User: How does a small helical binder grip a site that mixes proline rings, polar groups and both kinds of charge? The target is a DUF5666 domain-containing protein from Pseudomonadota.

Target: MPLFPIARVAAGFAMSTLLAATAAAHHGWSWADEDQMRLTGVVKQVVVAPPHPYLEVQTQNDGLWRVELGNPSQTRESGFNETSAKAGQSIVATGNRARDHAEKRMKAVQVSVDGKTYDIYPDRIRR

Starting binder: SSEEENRRIKAEILAEIPELRAHVLEARRRGGVPEETIDDFLDELDNLEKFAKDPGYEASAILPLFIPYRQVILAL

Structure prediction before any mutation:
Amino acid sequence: MPLFPIARVAAGFAMSTLLAATAAAHHGWSWADEDQMRLTGVVKQVVVAPPHPYLEVQTQNDGLWRVELGNPSQTRESGFNETSAKAGQSIVATGNRARDHAEKRMKAVQVSVDGKTYDIYPDRIRR
Amino acid sequence: SSEEENRRIKAEILAEIPELRAHVLEARRRGGVPEETIDDFLDELDNLEKFAKDPGYEASAILPLFIPYRQVILAL
Repeated sequence: MPLFPIARVAAGFAMSTLLAATAAAHHGWSWADEDQMRLTGVVKQVVVAPPHPYLEVQTQNDGLWRVELGNPSQTRESGFNETSAKAGQSIVATGNRARDHAEKRMKAVQVSVDGKTYDIYPDRIRR
Repeated sequence: SSEEENRRIKAEILAEIPELRAHVLEARRRGGVPEETIDDFLDELDNLEKFAKDPGYEASAILPLFIPYRQVILAL
């Protein structure tokens, strides 16, 4: 399967920034509600892996939640990395939960771990 | 110690990104990958492209993001 190393890909220092300009609709958010919620709990697990890192957060009265962070780039730009959270730390996550409420899953726009705040998607943080 | 090596690595990343994007789009066509995951892959490839073009980003900062993502995409 030698398709990808075809090196056909030569050229292109893609001077063209054209492509990204009009694709504003972020389909990666289609599973999430429009309203944002706040989740408080304790980190149970940190998973740093593609397509994006996520946390498992144990709440006191609402079970275990999957808190998805941004793509590695957004997550890195926020300052969040593999040393930013570990099991046992307190966390407050703000984000959009799954439209299917049987899933305890949210796409976080901001997380605070032991009082340190990381803005994952700053432009999406609501008051 | 080579600024030249930094530029060479960034150029290699830039040269591969269109091929990786094509892999993602082919996986979208085949199905079996959630659309949100496809979008995440495409968005991150755009980010990596911007970083590789930006003189303020060193290859050493880009590679830890690029290499794992490349591996996952090529496995689609």

Model: It must cover the rings while giving buried polar groups partners to replace water. Initially, its second helix runs past target H27, P51 and N71 to S73, while its third meets target P50, P72 and R76. All structures and outcomes here are computed, not measured.

User: Take the binder's D to E at position 39 and P to E at 64. D39 rests against target H27; P64 has no steady contact. Is affinity better?

Model: Yes, predicted affinity is far better, making this the baseline. E39 adds hydrogen bonds to target S30 and the G28 backbone, and E64 forms a salt bridge with target R76. Either could explain the gain.

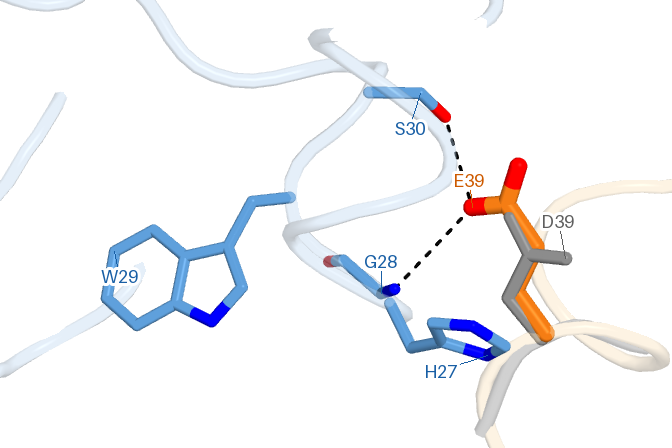
D to E at 39 near target H27, G28 and S30, with old side chains gray, new ones orange and target residues blue. The close-ups each come from a single predicted structure, whose polar contacts are dashed; the text follows the consensus of the predictions, so the two can differ.

User: Should E to A at 64 with L to N at 65 be avoided? E64 pairs with target R76; L65 lies against target P72, S73 and R76.

Model: Yes, predicted binding drops sharply, and no reliable pose emerges. Losing a charge pair and a nonpolar contact together probably costs too much.

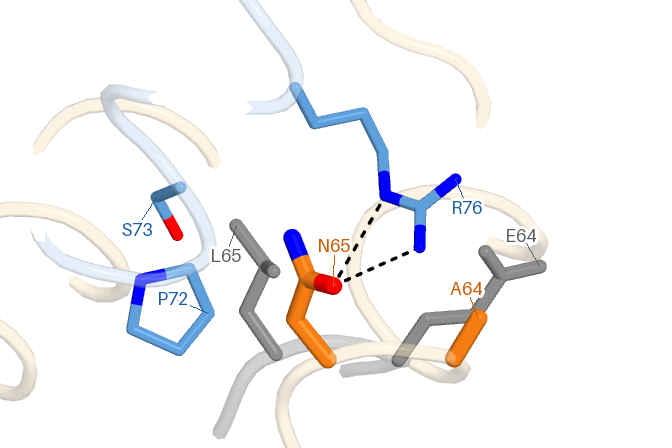
E to A at 64 and L to N at 65, near target P72, S73 and R76.

User: Does E to D at 39 with F to W at 41 help or hurt? E39 reaches target H27, G28 and S30; F41 covers target P51.

Model: It hurts badly in the model, leaving the pose uncertain. The starting design docks with D39, so I suspect the bulkier tryptophan.

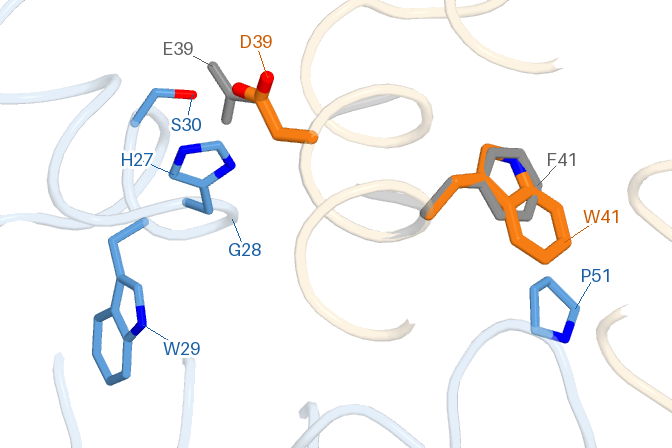
E to D at 39 and F to W at 41, laid onto the earlier pose near target H27, S30 and P51.

User: Try D to S at 43 and N to L at 47. D43 touches target H27 and hydrogen-bonds to N71; N47 touches target S73 and hydrogen-bonds to Q74. A weaker or stronger partner?

Model: Much weaker, the prediction suggests. S43 keeps both partners, but L47 cannot hydrogen-bond to target Q74 and may suit this polar spot poorly.

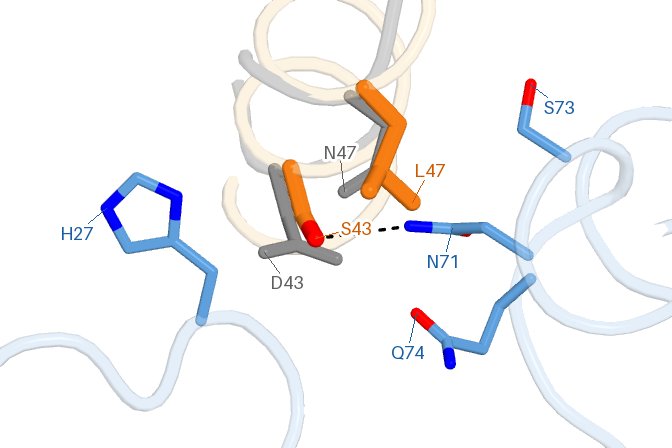
D to S at 43 and N to L at 47, near target H27, N71, S73 and Q74.

User: How do F to L at 51 and Y to K at 57 affect the favourability of binding? F51 contacts target S73 and E77; Y57 hydrogen-bonds to that glutamate.

Model: It goes up in the prediction, and both changes stay. The pose shifts, with L51 just grazing target S73 and K57 grazing E77. Opposite charges may help, but these contacts explain little.

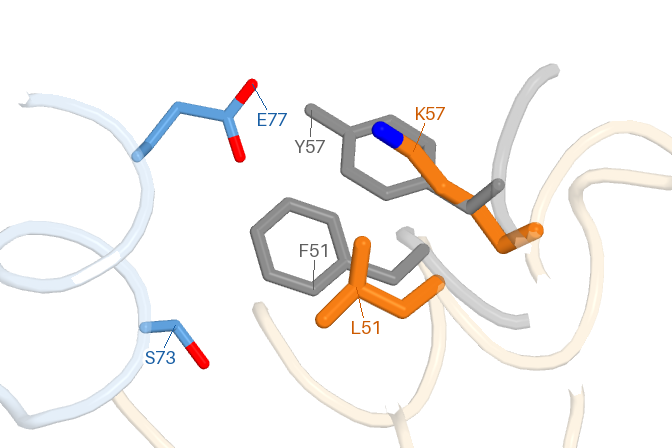
F to L at 51 and Y to K at 57, near target S73 and E77.

User: Do D to L at 43 and E to D at 44 improve affinity? D43 hydrogen-bonds to target N71; E44 lies along target N71 and P72 and hydrogen-bonds to S73's side chain and backbone.

Model: No, computed affinity is far poorer, with no dependable pose. Leucine's side chain cannot hydrogen-bond, and aspartate may fall short of target S73.

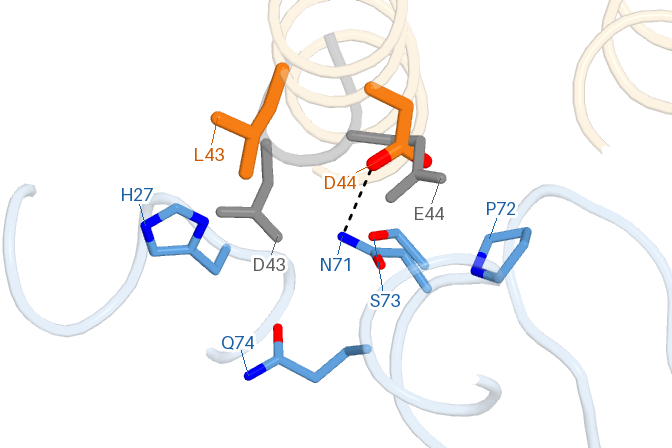
D to L at 43 and E to D at 44, near target N71, P72 and S73.

User: Should I avoid L to E at 65 with V to L at 72? L65 covers target P72, S73 and R76; V72 touches target P50.

Model: Yes, modelled binding falls steeply, although E65 pairs with target R76 and L72 reaches P50 and P51. Binder F41 loses target P51, and burying a charge beside target P72 may be costly.

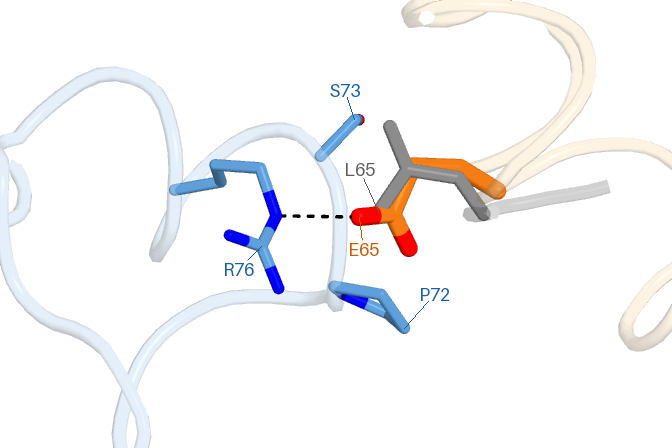
L to E at 65, near target P72, S73 and R76.

User: What about N to S at 47 and Y to S at 69? N47 touches target S73; Y69 spans target P50, P51 and P72. Help or hurt?

Model: The pair is predicted to help and joins the baseline. S69 makes little contact, but the pose shifts and S47 hydrogen-bonds to target N71. Smaller side chains perhaps let the second helix settle better.

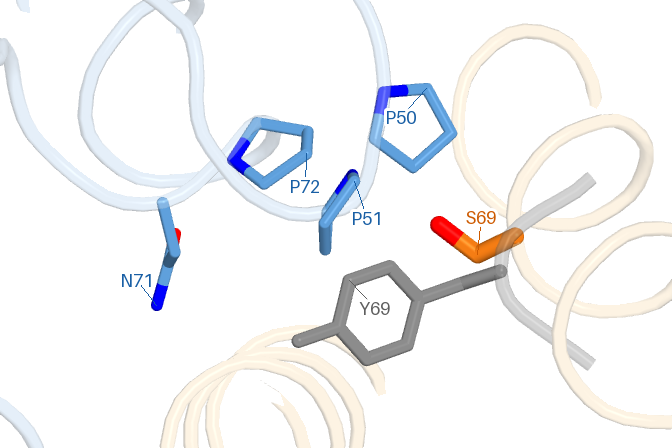
Y to S at 69, near target P50, P51 and P72.

User: Is the variant with L to N at 42 and L to K at 51 weaker or stronger? L42 brushes target H27; L51 now rests on target E77.

Model: Far weaker, it appears from the model, despite a salt bridge from K51 to target E77. N42 has no steady contact. The leucines may support the binder's own fold.

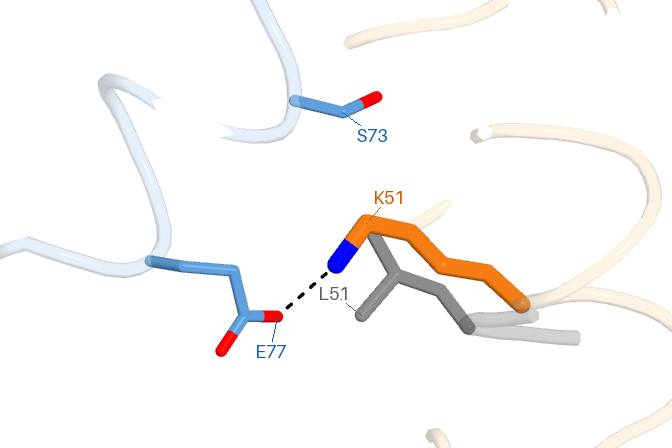
L to K at 51, near target S73 and E77.

User: Consider E to D at 36, D to F at 43 and L to F at 48. E36 pairs with target R105 and touches W31, D43 hydrogen-bonds to target H27 and N71, and L48 skims target S73. How does favourability change?

Model: Predicted favourability plunges. D36 keeps the salt bridge and F48 has no steady contact. The pose shifts, and both F43 and S47 lack the earlier hydrogen bonds to target N71, a plausible cause.

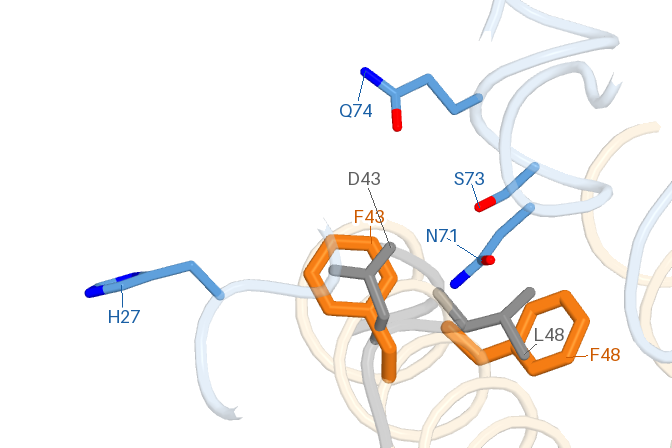
D to F at 43 and L to F at 48, near target H27, N71 and S73.

User: Do E to P at 3, A to I at 61 and P to A at 68 improve affinity? Only P68 has a steady contact, with target P50.

Model: Yes, expected affinity is better, and all three carry forward. I61 packs against target R76, A68 keeps target P50, and P3 stays clear. Added packing and a proline removed from the third helix could both contribute.

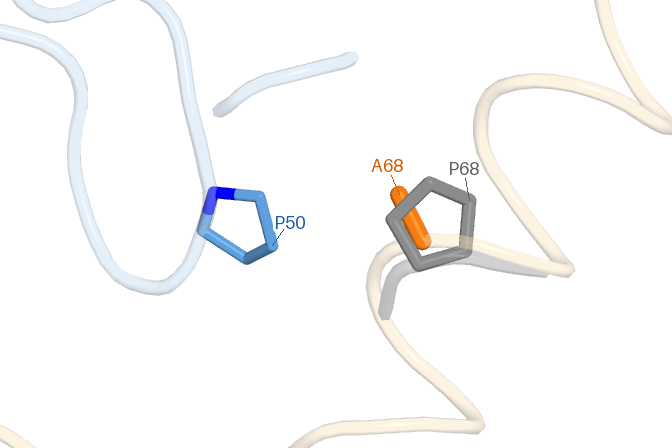
P to A at 68, beside target P50.

User: Should E to Q at 44 with L to Y at 48 be avoided? E44 hydrogen-bonds to target S73, which L48 only brushes.

Model: Yes, predicted binding collapses, with no trustworthy pose. Glutamine keeps the length but loses the charge, which may matter; tyrosine could also crowd the interface.

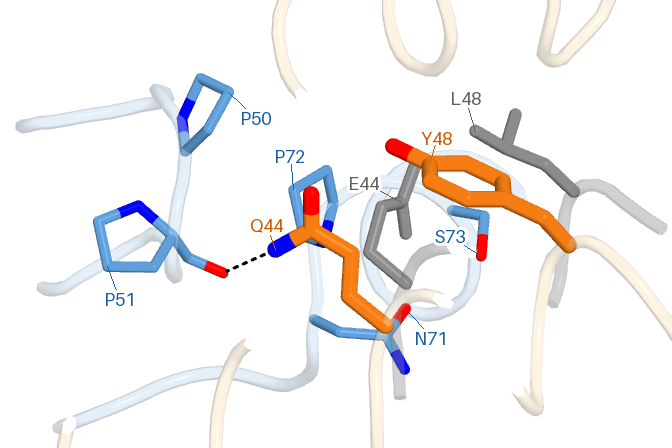
E to Q at 44 and L to Y at 48, near target N71, P72 and S73.

User: Does D to P at 43 with E to A at 44 help or hurt? The old residues hydrogen-bond to target N71 and S73, respectively.

Model: It hurts greatly in the prediction, and docking is uncertain. Both carboxylates vanish, and proline probably distorts the helix.

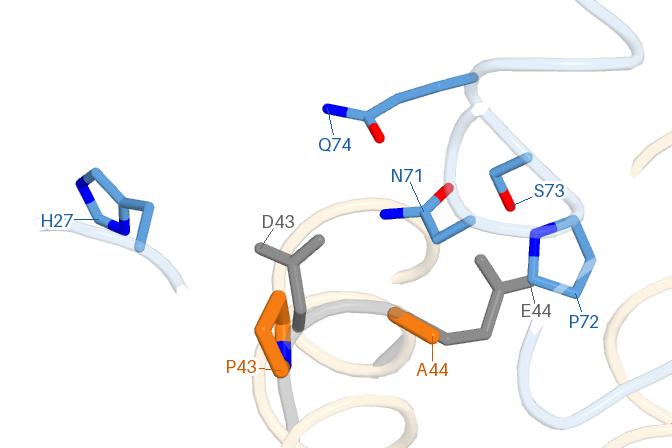
D to P at 43 and E to A at 44, laid onto the earlier pose near target N71 and S73.

User: Take L to H at 65 and S to Y at 69. L65 covers target P72, S73 and R76; S69 grazes target P50. Weaker or stronger?

Model: Much weaker, as modelled. Y69 regains the target's prolines and H65 hydrogen-bonds to target R76, but the pose shifts, and binder I61 and E64 lose that arginine. Earlier baselines tolerate Y69, so histidine seems the likelier problem.

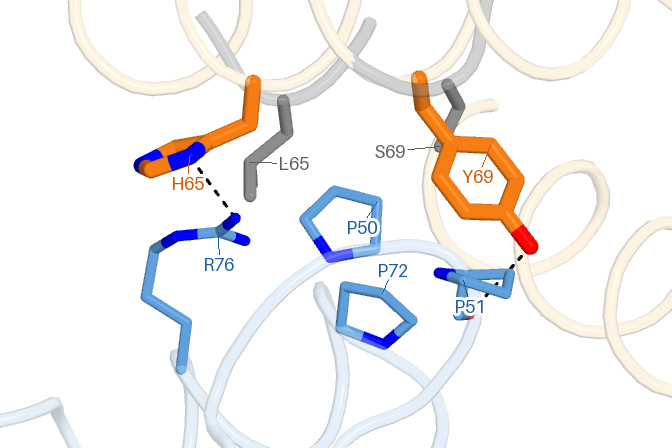
L to H at 65 and S to Y at 69 near target P50, P72 and R76, with the old binder laid onto the new pose.

User: How does favourability respond to E to Q at 36, D to S at 40 and L to S at 48? E36 pairs with target R105, D40 touches target P51 and hydrogen-bonds to H52, and L48 skims target S73.

Model: It falls steeply in the calculation. Q36 hydrogen-bonds to target R105, and both serines keep the old contacts. Lost charge or a less stable helix may be responsible; the contacts leave it unclear.

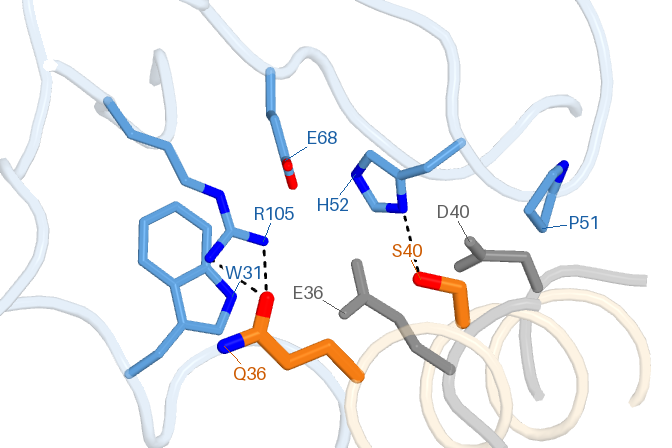
E to Q at 36 and D to S at 40, near target W31, H52 and R105.

User: Is affinity better with E to A at 36 and E to I at 44? These glutamates engage target R105 and S73, respectively.

Model: No, predicted affinity is much poorer, without a credible pose. Isoleucine cannot replace the hydrogen bonds to target S73, which likely matters.

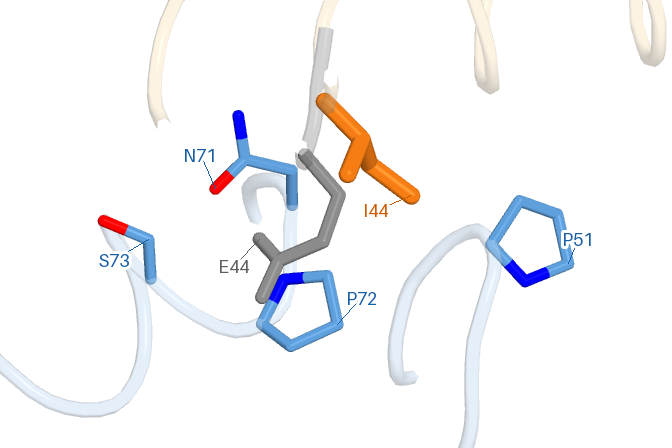
E to I at 44, near target N71, P72 and S73.

User: Should I avoid E to R at 36 with L to A at 48? E36 sits between target R105 and E68; L48 brushes target S73.

Model: Not necessarily; the prediction is about neutral, and the baseline stands. In a shifted pose, R36 touches target W31 and R105 and pairs with target E103, while A48 still makes little contact. This mixed-charge patch apparently accommodates either sign.

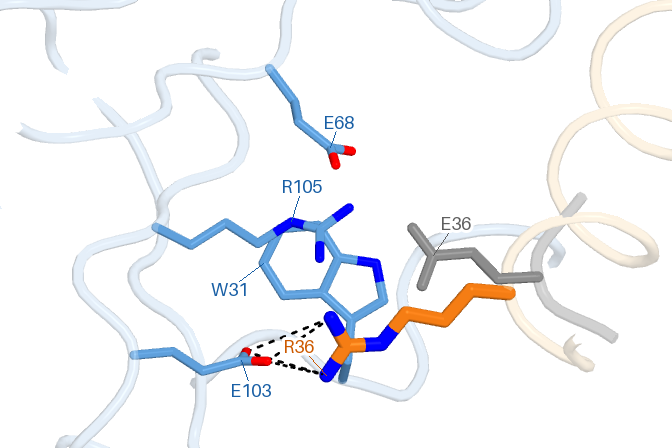
E to R at 36, near target W31, E68, E103 and R105.

User: Does L to R at 48 with V to T at 72 help or hurt? L48 grazes target S73, and V72 grazes target P50.

Model: It hurts considerably in the model. R48 remains marginal, T72 packs against target P50, and binder I61 loses target R76. More polar side chains may disturb packing between the helices.

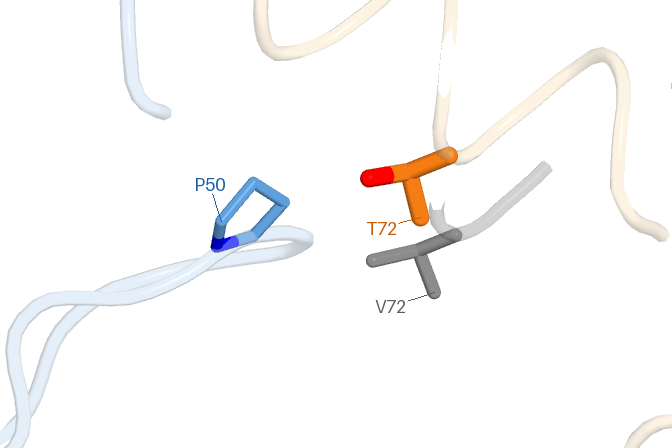
V to T at 72, beside target P50.

User: Which design comes out best, and what does this target want?

Model: The best is the baseline that gained P3, I61 and A68, with a confident interface and far better predicted binding than the start.

Final binder: SSPEENRRIKAEILAEIPELRAHVLEARRRGGVPEETIEDFLDELDSLEKLAKDPGKEASIILELFIASRQVILAL

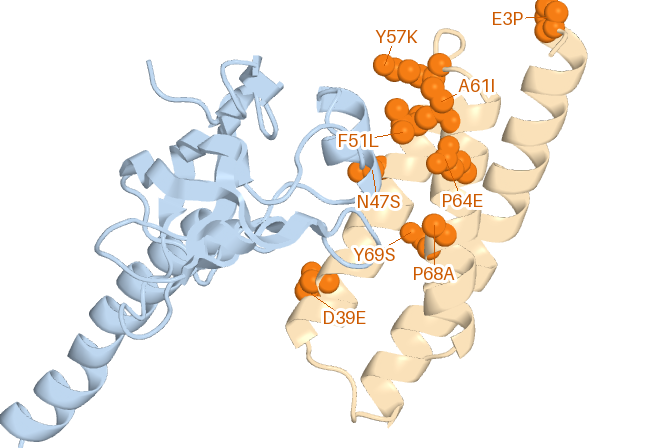
The final complex, with the target pale blue, the binder pale orange and side chains differing from the start as orange spheres.

The predictions favor a polar second helix: D40 at target H52, D43 and a small S47 at target N71, and glutamate at 44 for target S73. Binder E36, K57 and E64 pair with target R105, E77 and R76, though 36 seems flexible. Nonpolar groups flank these: F41 on target P51, A68 on P50, L65 on P72, and I61 along R76.

They disfavor replacing E44, putting nonpolar residues at 43 or polar ones at 65, and adding bulk at 41 or 48. Every variant combines changes, so these single-position lessons remain inferences. An extra salt bridge alone does not ensure better predicted binding.